User: The target is the host-nuclease inhibitor protein Gam.

Target sequence: MNAYYIQDRLEAQSWARHYQQIAREEKEAELADDMEKGLPQHLFESLCIDHLQRHGASKKAITRAFDDDVEFQERMAEHIRYMVETIAHHQVDIDSEA

Starting minibinder: MSSFADFLETFVKIAIEDGDDDSEEDVIDLYKALLDSFIEIFEELAKKQLEKEGPSEKAIEKYKKAVRDSIEGLKKAFKKLIQ

Here is the predicted structure of the unmutated complex.
């Protein structure tokens, strides 16, 4: 086996790993999108509101955060998305091992 | 992505601005409420995915580990915030 054959094989392996990673990331994004579309957003808001009220947050603060404050709403959605992406990553990992 | 600690602070800022109690204990309680909420949300998301896929024993253990590891990360962020 000559040096050119070995070098071509290593380059092909690197390229295959790159495209496998892209495909995996696309599957994760698709699964995460599907999971997020199926989420009952009001259920998650109700869970947060219930916990906040039990810990003494006023209705005024809760209403402002959930109804009016765009930064709070965007950060909450951002962290829900990251949780969904975490679950999607593990699901794709499991499917790859099966 | 903003840190989870930064997210916790966005609510506390609103509560302080609206004249809610801002004692150290009250602030820590609000942080804990948001932490507990997100732990519960995370567990519900993992549960729904497991029900959808018809879980194998191996899949269940991987999702349990993923949830546990993520919850530990959230708890560490919370502990740093209240130190």
């Amino acid at each position: 086996m000559n040096a050119y054959y070995i070098q071509d094989r290593l380059e092909a392996q690197s390229w295959a790993r790159h495209y496998q990673q892209i495909a995996r990331e696309e599957k994760e994004a698709e699964l995460a999108d599907d999971m997020e579309k199926g989420l009952p957003q009001h259920l998650f808001e109700s869970l947060c509101i219930d916990h906040l009220q039990r810990h003494g947050a006023s209705k005024k603060a809760i209403t402002r955060a959930f109804d009016d404050d765009v930064e709070f709403q965007e950060r909450m959605a951002e962290h829900i998305r990251y949780m969904v992406e975490t679950i999607a990553h593990h699901q794709v990992d499991i499917d790859s091992e099966a | 992505m903003s840190s989870f600690a930064d997210f916790l602070e966005t609510f506390v800022k609103i509560a302080i601005e609206d004249g809610d109690d801002d004692s150290e204990e009250d602030v820590i309680d609000l942080y804990k409420a948001l932490l507990d909420s997100f732990i519960e949300i995370f567990e519900e998301l993992a549960k729904k995915q497991l029900e959808k896929e018809g879980p194998s024993e191996k899949a269940i253990e991987k999702y349990k580990k993923a949830v546990r590891d993520s919850i530990e990360g959230l708890k560490k962020a919370f502990k740093k915030l209240i130190q």

Model: Every structure here, and every gain, loss or lack of change, is a computational estimate rather than a measurement.

User: Trial 1 changes the binder's I to E at position 41 and K to E at position 48. What happens?

Model: Predicted binding is far weaker than at the start. In helix 2, I41 rests against target F44 and M83, while K48 only grazes target P40. The variant has no reliable pose, but a charge on that greasy patch is a plausible cause.

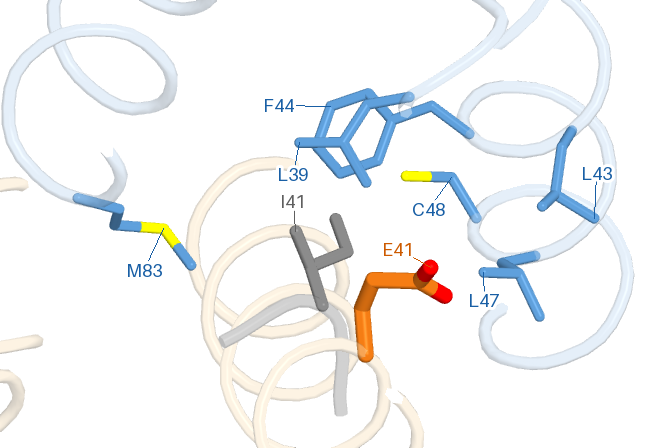
I to E at position 41, with the old side chain gray, the new one orange and target residues, including F44 and M83, blue. Here and below, any dashes link polar atoms that lie close in one sampled model; only those that persist from model to model count as bonds in the text.

User: Trial 2 swaps E to Q at position 53 and A to V at position 66.

Model: This far outperforms the start in silico and becomes the running best. In helix 2, Q53 hydrogen-bonds to target Q91, which E53 merely leans on. In helix 3, V66 meets target H90 as alanine does, with more nonpolar surface to offer. Either swap could account for the gain.

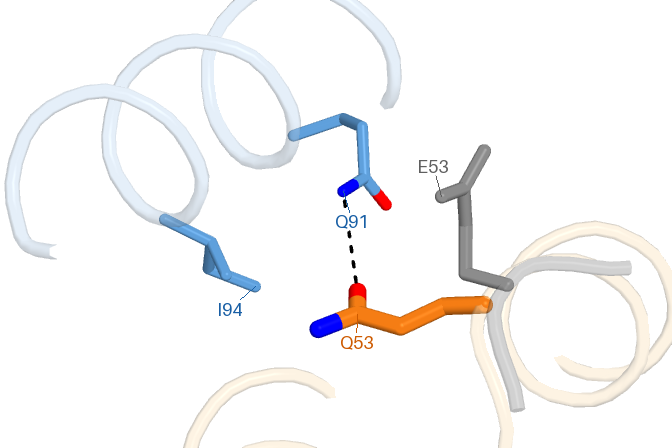
E to Q at position 53, near target Q91 and I94.

User: What about trial 3, K to E at position 58 and Y to F at position 63?

Model: The pair is predicted to weaken binding and is dropped. Reversing the charge at 58 removes a salt bridge to target E97. F63 still touches target I87 and I94 but lacks tyrosine's hydrogen bond to Q91. Both polar links from helix 3 may matter.

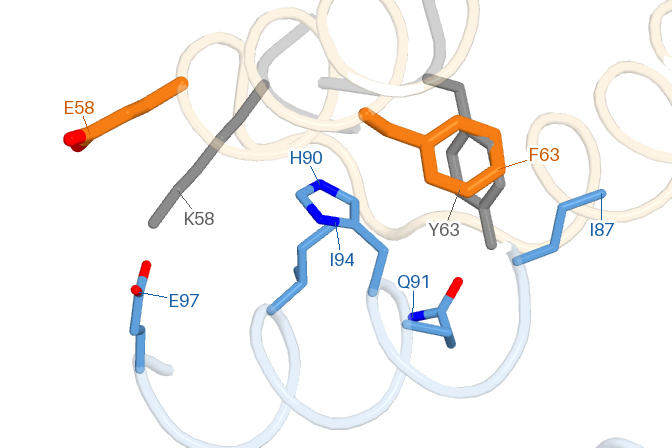
Y to F at position 63 and K to E at position 58, with target I87, Q91, I94 and E97.

User: Trial 4 brings A to S at position 15 and A to V at position 46.

Model: It is predicted to bind better, so both swaps join the running best. In helix 2, V46 settles against target I87, which alanine hardly reaches. Position 15, in helix 1, only brushes target A61 either way. Fuller hydrophobic packing by valine is the likelier explanation, though it is not isolated.

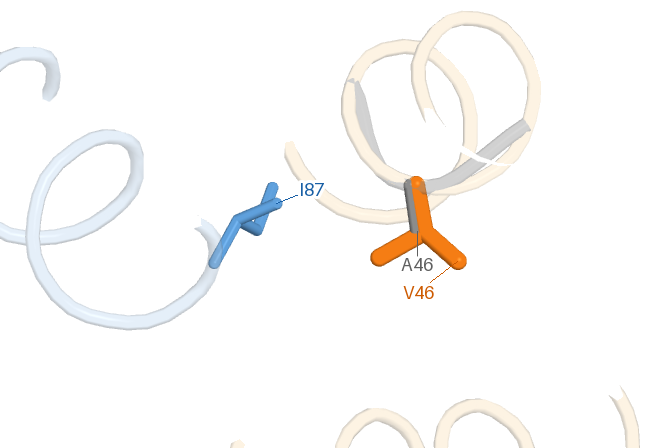
A to V at position 46, beside target I87.

User: And trial 5, A to L at position 33 with A to K at position 59?

Model: It underperforms the running best in silico by a wide margin. A33 in helix 2 nestles among target H51, L52 and H55, and A59 in helix 3 skims target I94. Larger side chains may not fit, but there is no dependable pose to check.

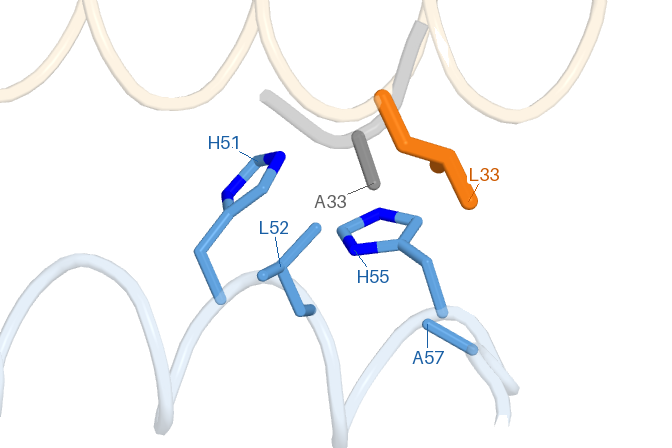
A to L at position 33, with target H51, L52, H55 and A57.

User: Trial 6 has T to A at position 10 and G to V at position 19.

Model: These swaps are predicted to be harmful. In helix 1, A10 keeps threonine's contact with target F72 but trades E71 for R75. Loop position 19 has no lasting contact in either form, yet neighbouring binder D20 loses its hydrogen bond to target S58. The loop may need glycine's flexibility.

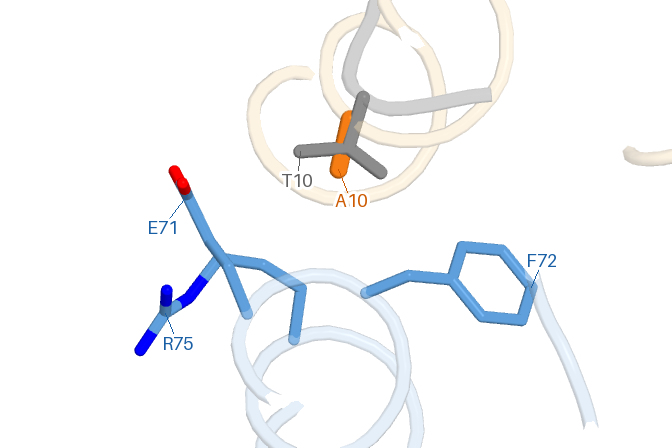
T to A at position 10, near target E71, F72 and R75.

User: How does trial 7 fare, with A to L at position 33 and F to V at position 38?

Model: It is predicted to bind far worse. F38 in helix 2 spans target C48, M76, H79, I80 and M83, whereas valine reaches only H79. L33 exchanges target H51 for A57, and binder F11 loses target A57, A61 and I62, suggesting that the disturbance spreads to helix 1.

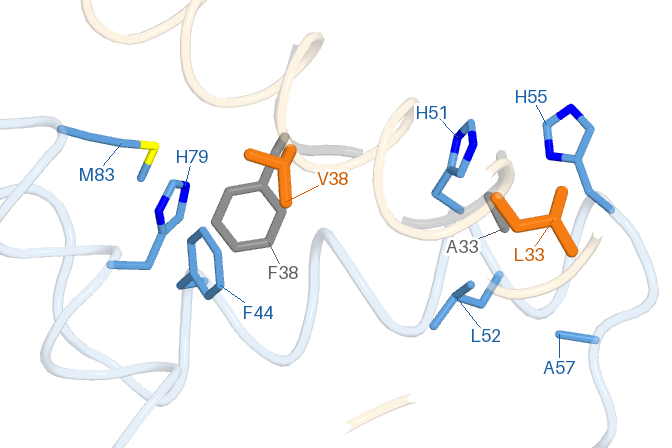
F to V at position 38 and A to L at position 33, with target L52, H55, H79 and M83.

User: Trial 8 pairs A to L at position 33 with S to Y at position 70.

Model: Predicted binding is weaker. In helix 3, S70 scarcely meets target T86, while Y70 lies against H79, Y82 and M83 and hydrogen-bonds to H79. L33 gains a backbone hydrogen bond with target H51 but leaves L52, and binder F11 again sheds contacts. Leucine at 33 recurs in three setbacks, making it a suspect, though it never appears alone.

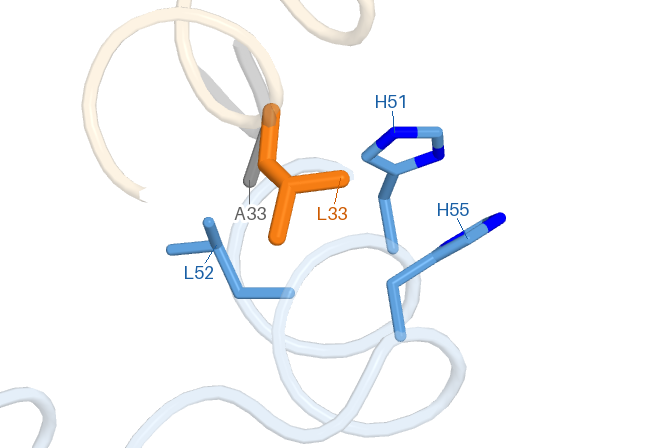
A to L at position 33, beside target H51, L52 and H55.

User: In trial 9, the swaps are I to V at position 14 and A to K at position 59.

Model: The variant underperforms in silico. The shorter V14 in helix 1 keeps target A61, R64, A65 and D69 but loses F72. K59 forms a salt bridge with target D95, while nearby binder Y63 slips off target I87. A new charge pair apparently need not make up for lost packing.

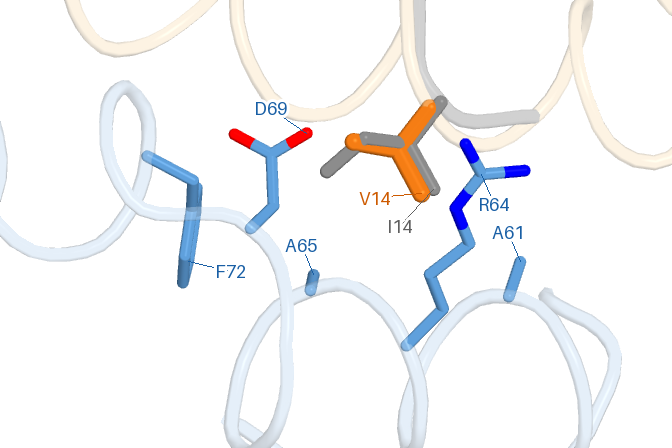
I to V at position 14, among target A61, R64, A65, D69 and F72.

User: What if trial 10 combines I to V at position 14 with F to V at position 38?

Model: That is predicted to be harmless, and the running best stays. V14 gives up target A61 and F72, and V38 touches only target F44 and H79. The thinner contacts do not explain the tie. It does suggest that the partner swaps, at 33 and 59, matter more in trials 7 and 9.

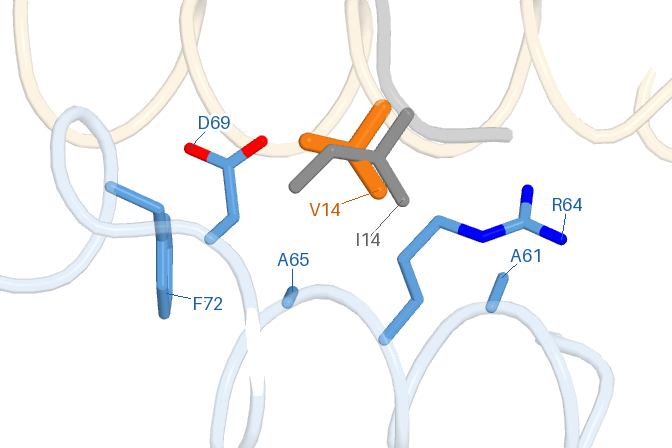
I to V at position 14, with target A61, R64, A65, D69 and F72.

User: Trial 11 makes F to L at position 7 and Q to M at position 53.

Model: Predicted binding is about the same, and neither swap is kept. L7 in helix 1 covers target F72, R75 and M76 just as phenylalanine does, so the ring seems dispensable. M53 touches target Q91 without the hydrogen bond, which cautions against crediting that bond for trial 2.

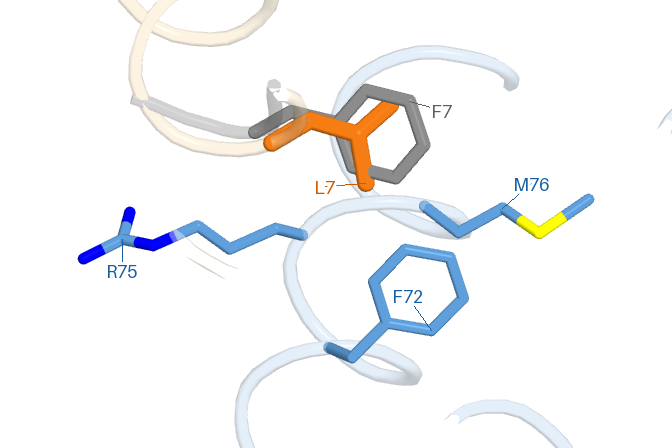
F to L at position 7, against target F72, R75 and M76.

User: What comes of trial 12, F to T at position 4 and K to W at position 62?

Model: It is predicted to weaken binding greatly. T4 in helix 1 stays on target H79 and adds a hydrogen bond. W62 in helix 3 retains target H90 and I94 but cannot replace lysine's salt bridge to D93. Binder F38 also loses target C48, M76 and I80, so the cost may be both electrostatic and hydrophobic.

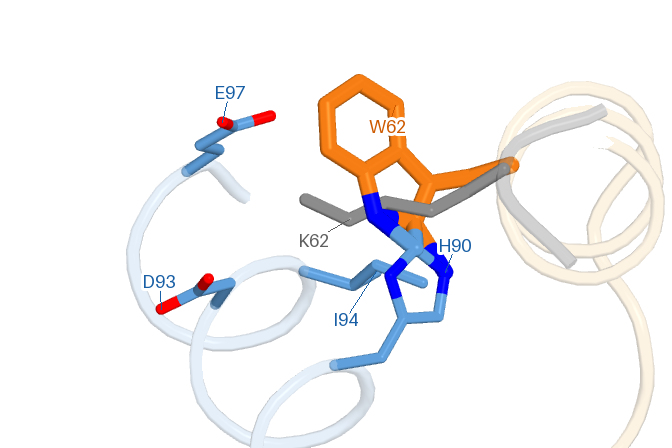
K to W at position 62, with target H90, D93, I94 and E97.

User: Trial 13 swaps K to S at position 32 and K to N at position 62.

Model: Predicted binding is much weaker, and no trustworthy pose emerges. K32 in helix 2 leans on target H55, while K62 offers a long nonpolar stem and a charge that pairs with target D93. Both replacements at 62 remove that charge, a possible common cause, although each has a companion swap.

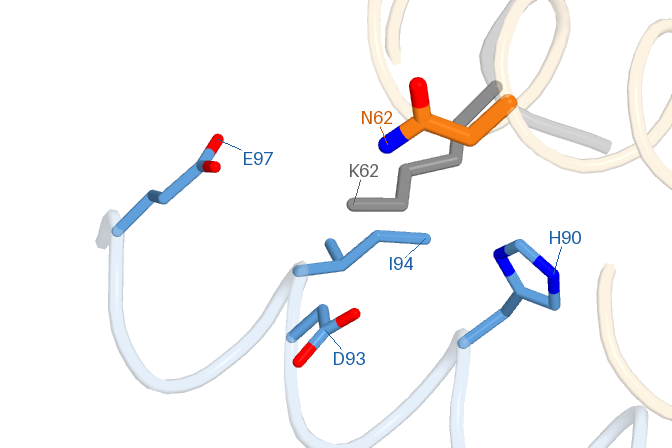
K to N at position 62, near target H90, D93, I94 and E97.

User: And S to M at position 37 with Q to N at position 49, in trial 14?

Model: This is predicted to bind much worse. In helix 2, S37 touches target C48, and methionine extends to H51 and L52, which binder A33 then loses. N49 preserves glutamine's contact with target I87 and hydrogen bond to Q91. Crowding by methionine is a reasonable guess.

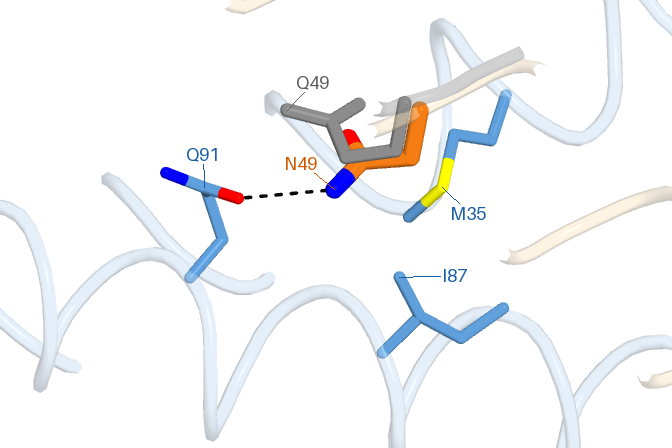
Q to N at position 49, with target M35, I87 and Q91.

User: Trial 15 uses F to M at position 4 and I to L at position 41.

Model: The pair is predicted to be very harmful. M4 remains on target H79, and L41 adds target L43 and M83 to F44. However, binder F38 parts from target C48, M76 and I80. Even conservative changes of shape may alter how the helices seat.

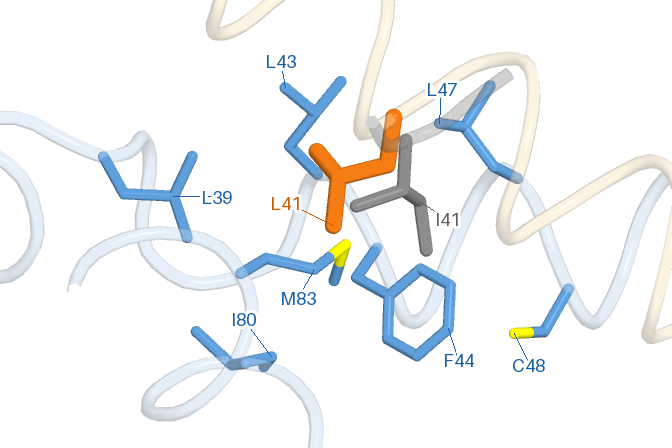
I to L at position 41, among target L43, F44, C48 and M83.

User: How about trial 16, F to L at position 7 and F to V at position 38?

Model: It matches the running best in silico without replacing it. L7 holds the same target partners, while V38 keeps just H79 and M83. Binder I41 picks up target M83, perhaps compensating. Lost contacts at 38 therefore seem insufficient to explain trials 12 and 15.

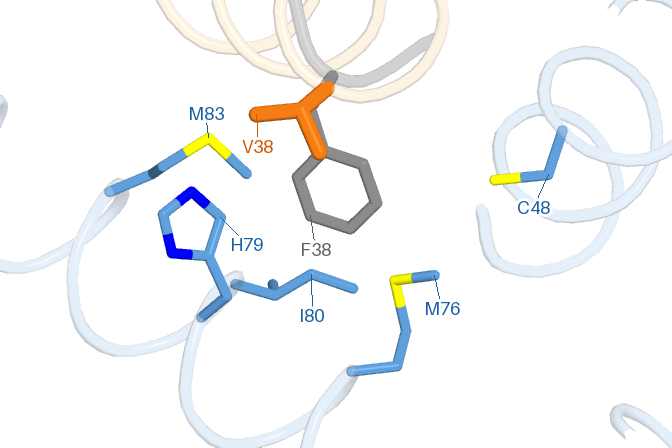
F to V at position 38, with target C48, M76, H79, I80 and M83.

User: Trial 17 changes S to Q at position 3 and D to L at position 36.

Model: Predicted binding hardly moves, so the running best stands. In helix 1, S3 grazes target H79, and glutamine only skims E78 and H79. L36 in helix 2 sits more firmly on target H51 than aspartate does, with no evident benefit.

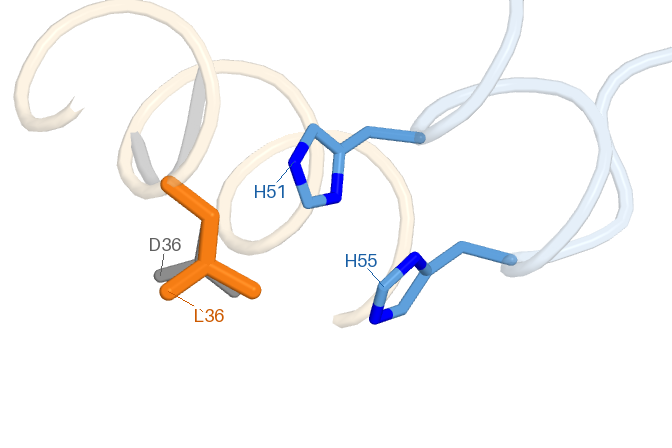
D to L at position 36, beside target H51 and H55.

User: Trial 18 has M to S at position 1 and F to A at position 78.

Model: Together they are predicted to be harmless, and are not carried forward. Neither the binder's first residue nor position 78 in helix 3 engages the target steadily, before or after, which fits the outcome.

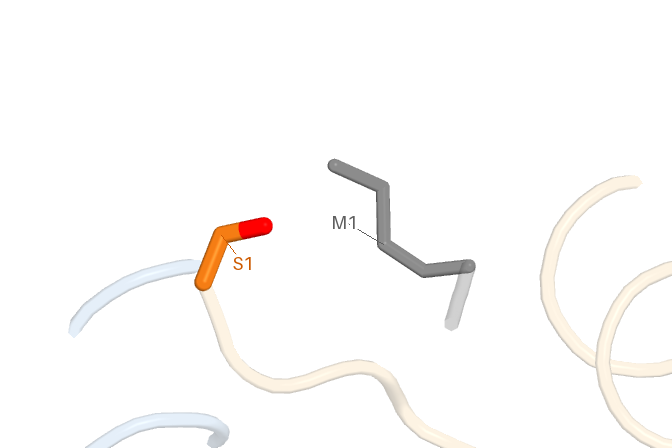
M to S at position 1, with the old binder laid onto the new pose and no target residue close enough to draw.

User: What does trial 19 give, with D to E at position 29 and L to I at position 74?

Model: It underperforms in silico. D29 in helix 2 rests on target H55 with a backbone hydrogen bond, whereas E29 hydrogen-bonds to it without the packing. In helix 3, I74 loses leucine's contact with target H79. Side-chain length and branching may both contribute.

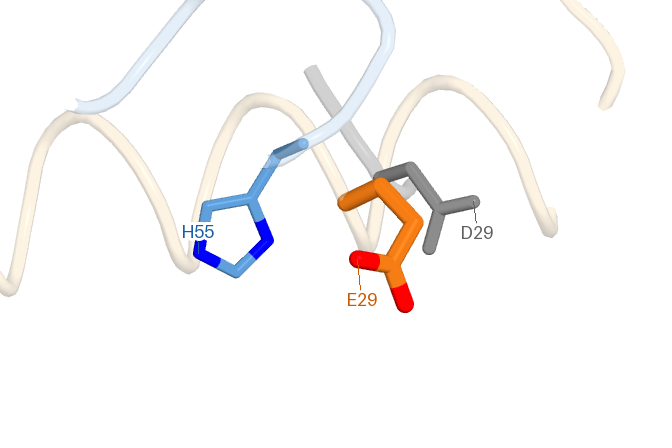
D to E at position 29, next to target H55.

User: Which design is best overall?

Model: The one from trial 4, which is predicted to bind far better than the start. It carries A to S at position 15, A to V at position 46, E to Q at position 53 and A to V at position 66.

Its sequence: MSSFADFLETFVKISIEDGDDDSEEDVIDLYKALLDSFIEIFEELVKKQLEKQGPSEKAIEKYKKVVRDSIEGLKKAFKKLIQ

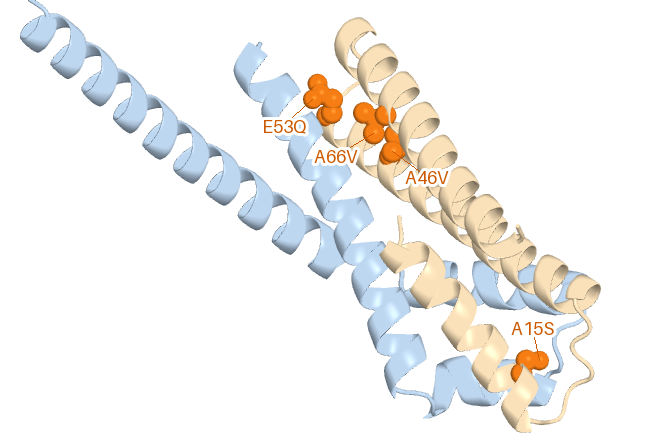
The whole final complex, with the target pale blue, the binder pale orange and side chains that differ from the start as orange spheres.

User: What does this target want from a binder?

Model: The predictions favor a long hydrophobic face. Binder F7, F11 and I14 cover the region around target F72, I41 and L45 meet target F44, and F42 and V46 lie on target I87. Leucine at 7 and valine at 14 or 38 are tolerated in some pairings.

Around that face, they favor acidic binder residues at 17 and 18 for target R64, and lysines at 58 and 62 for target E97 and D93. Binder Q49, Q53 and Y63 hydrogen-bond to target Q91, and V66 sits on target H90.

They disfavor bulk at binder positions 33 and 37, lysine at 59, and replacing F4, I41 or K62, though paired swaps leave each attribution uncertain. Above all, they favor modest additions that preserve the existing fit over new contacts that displace old ones.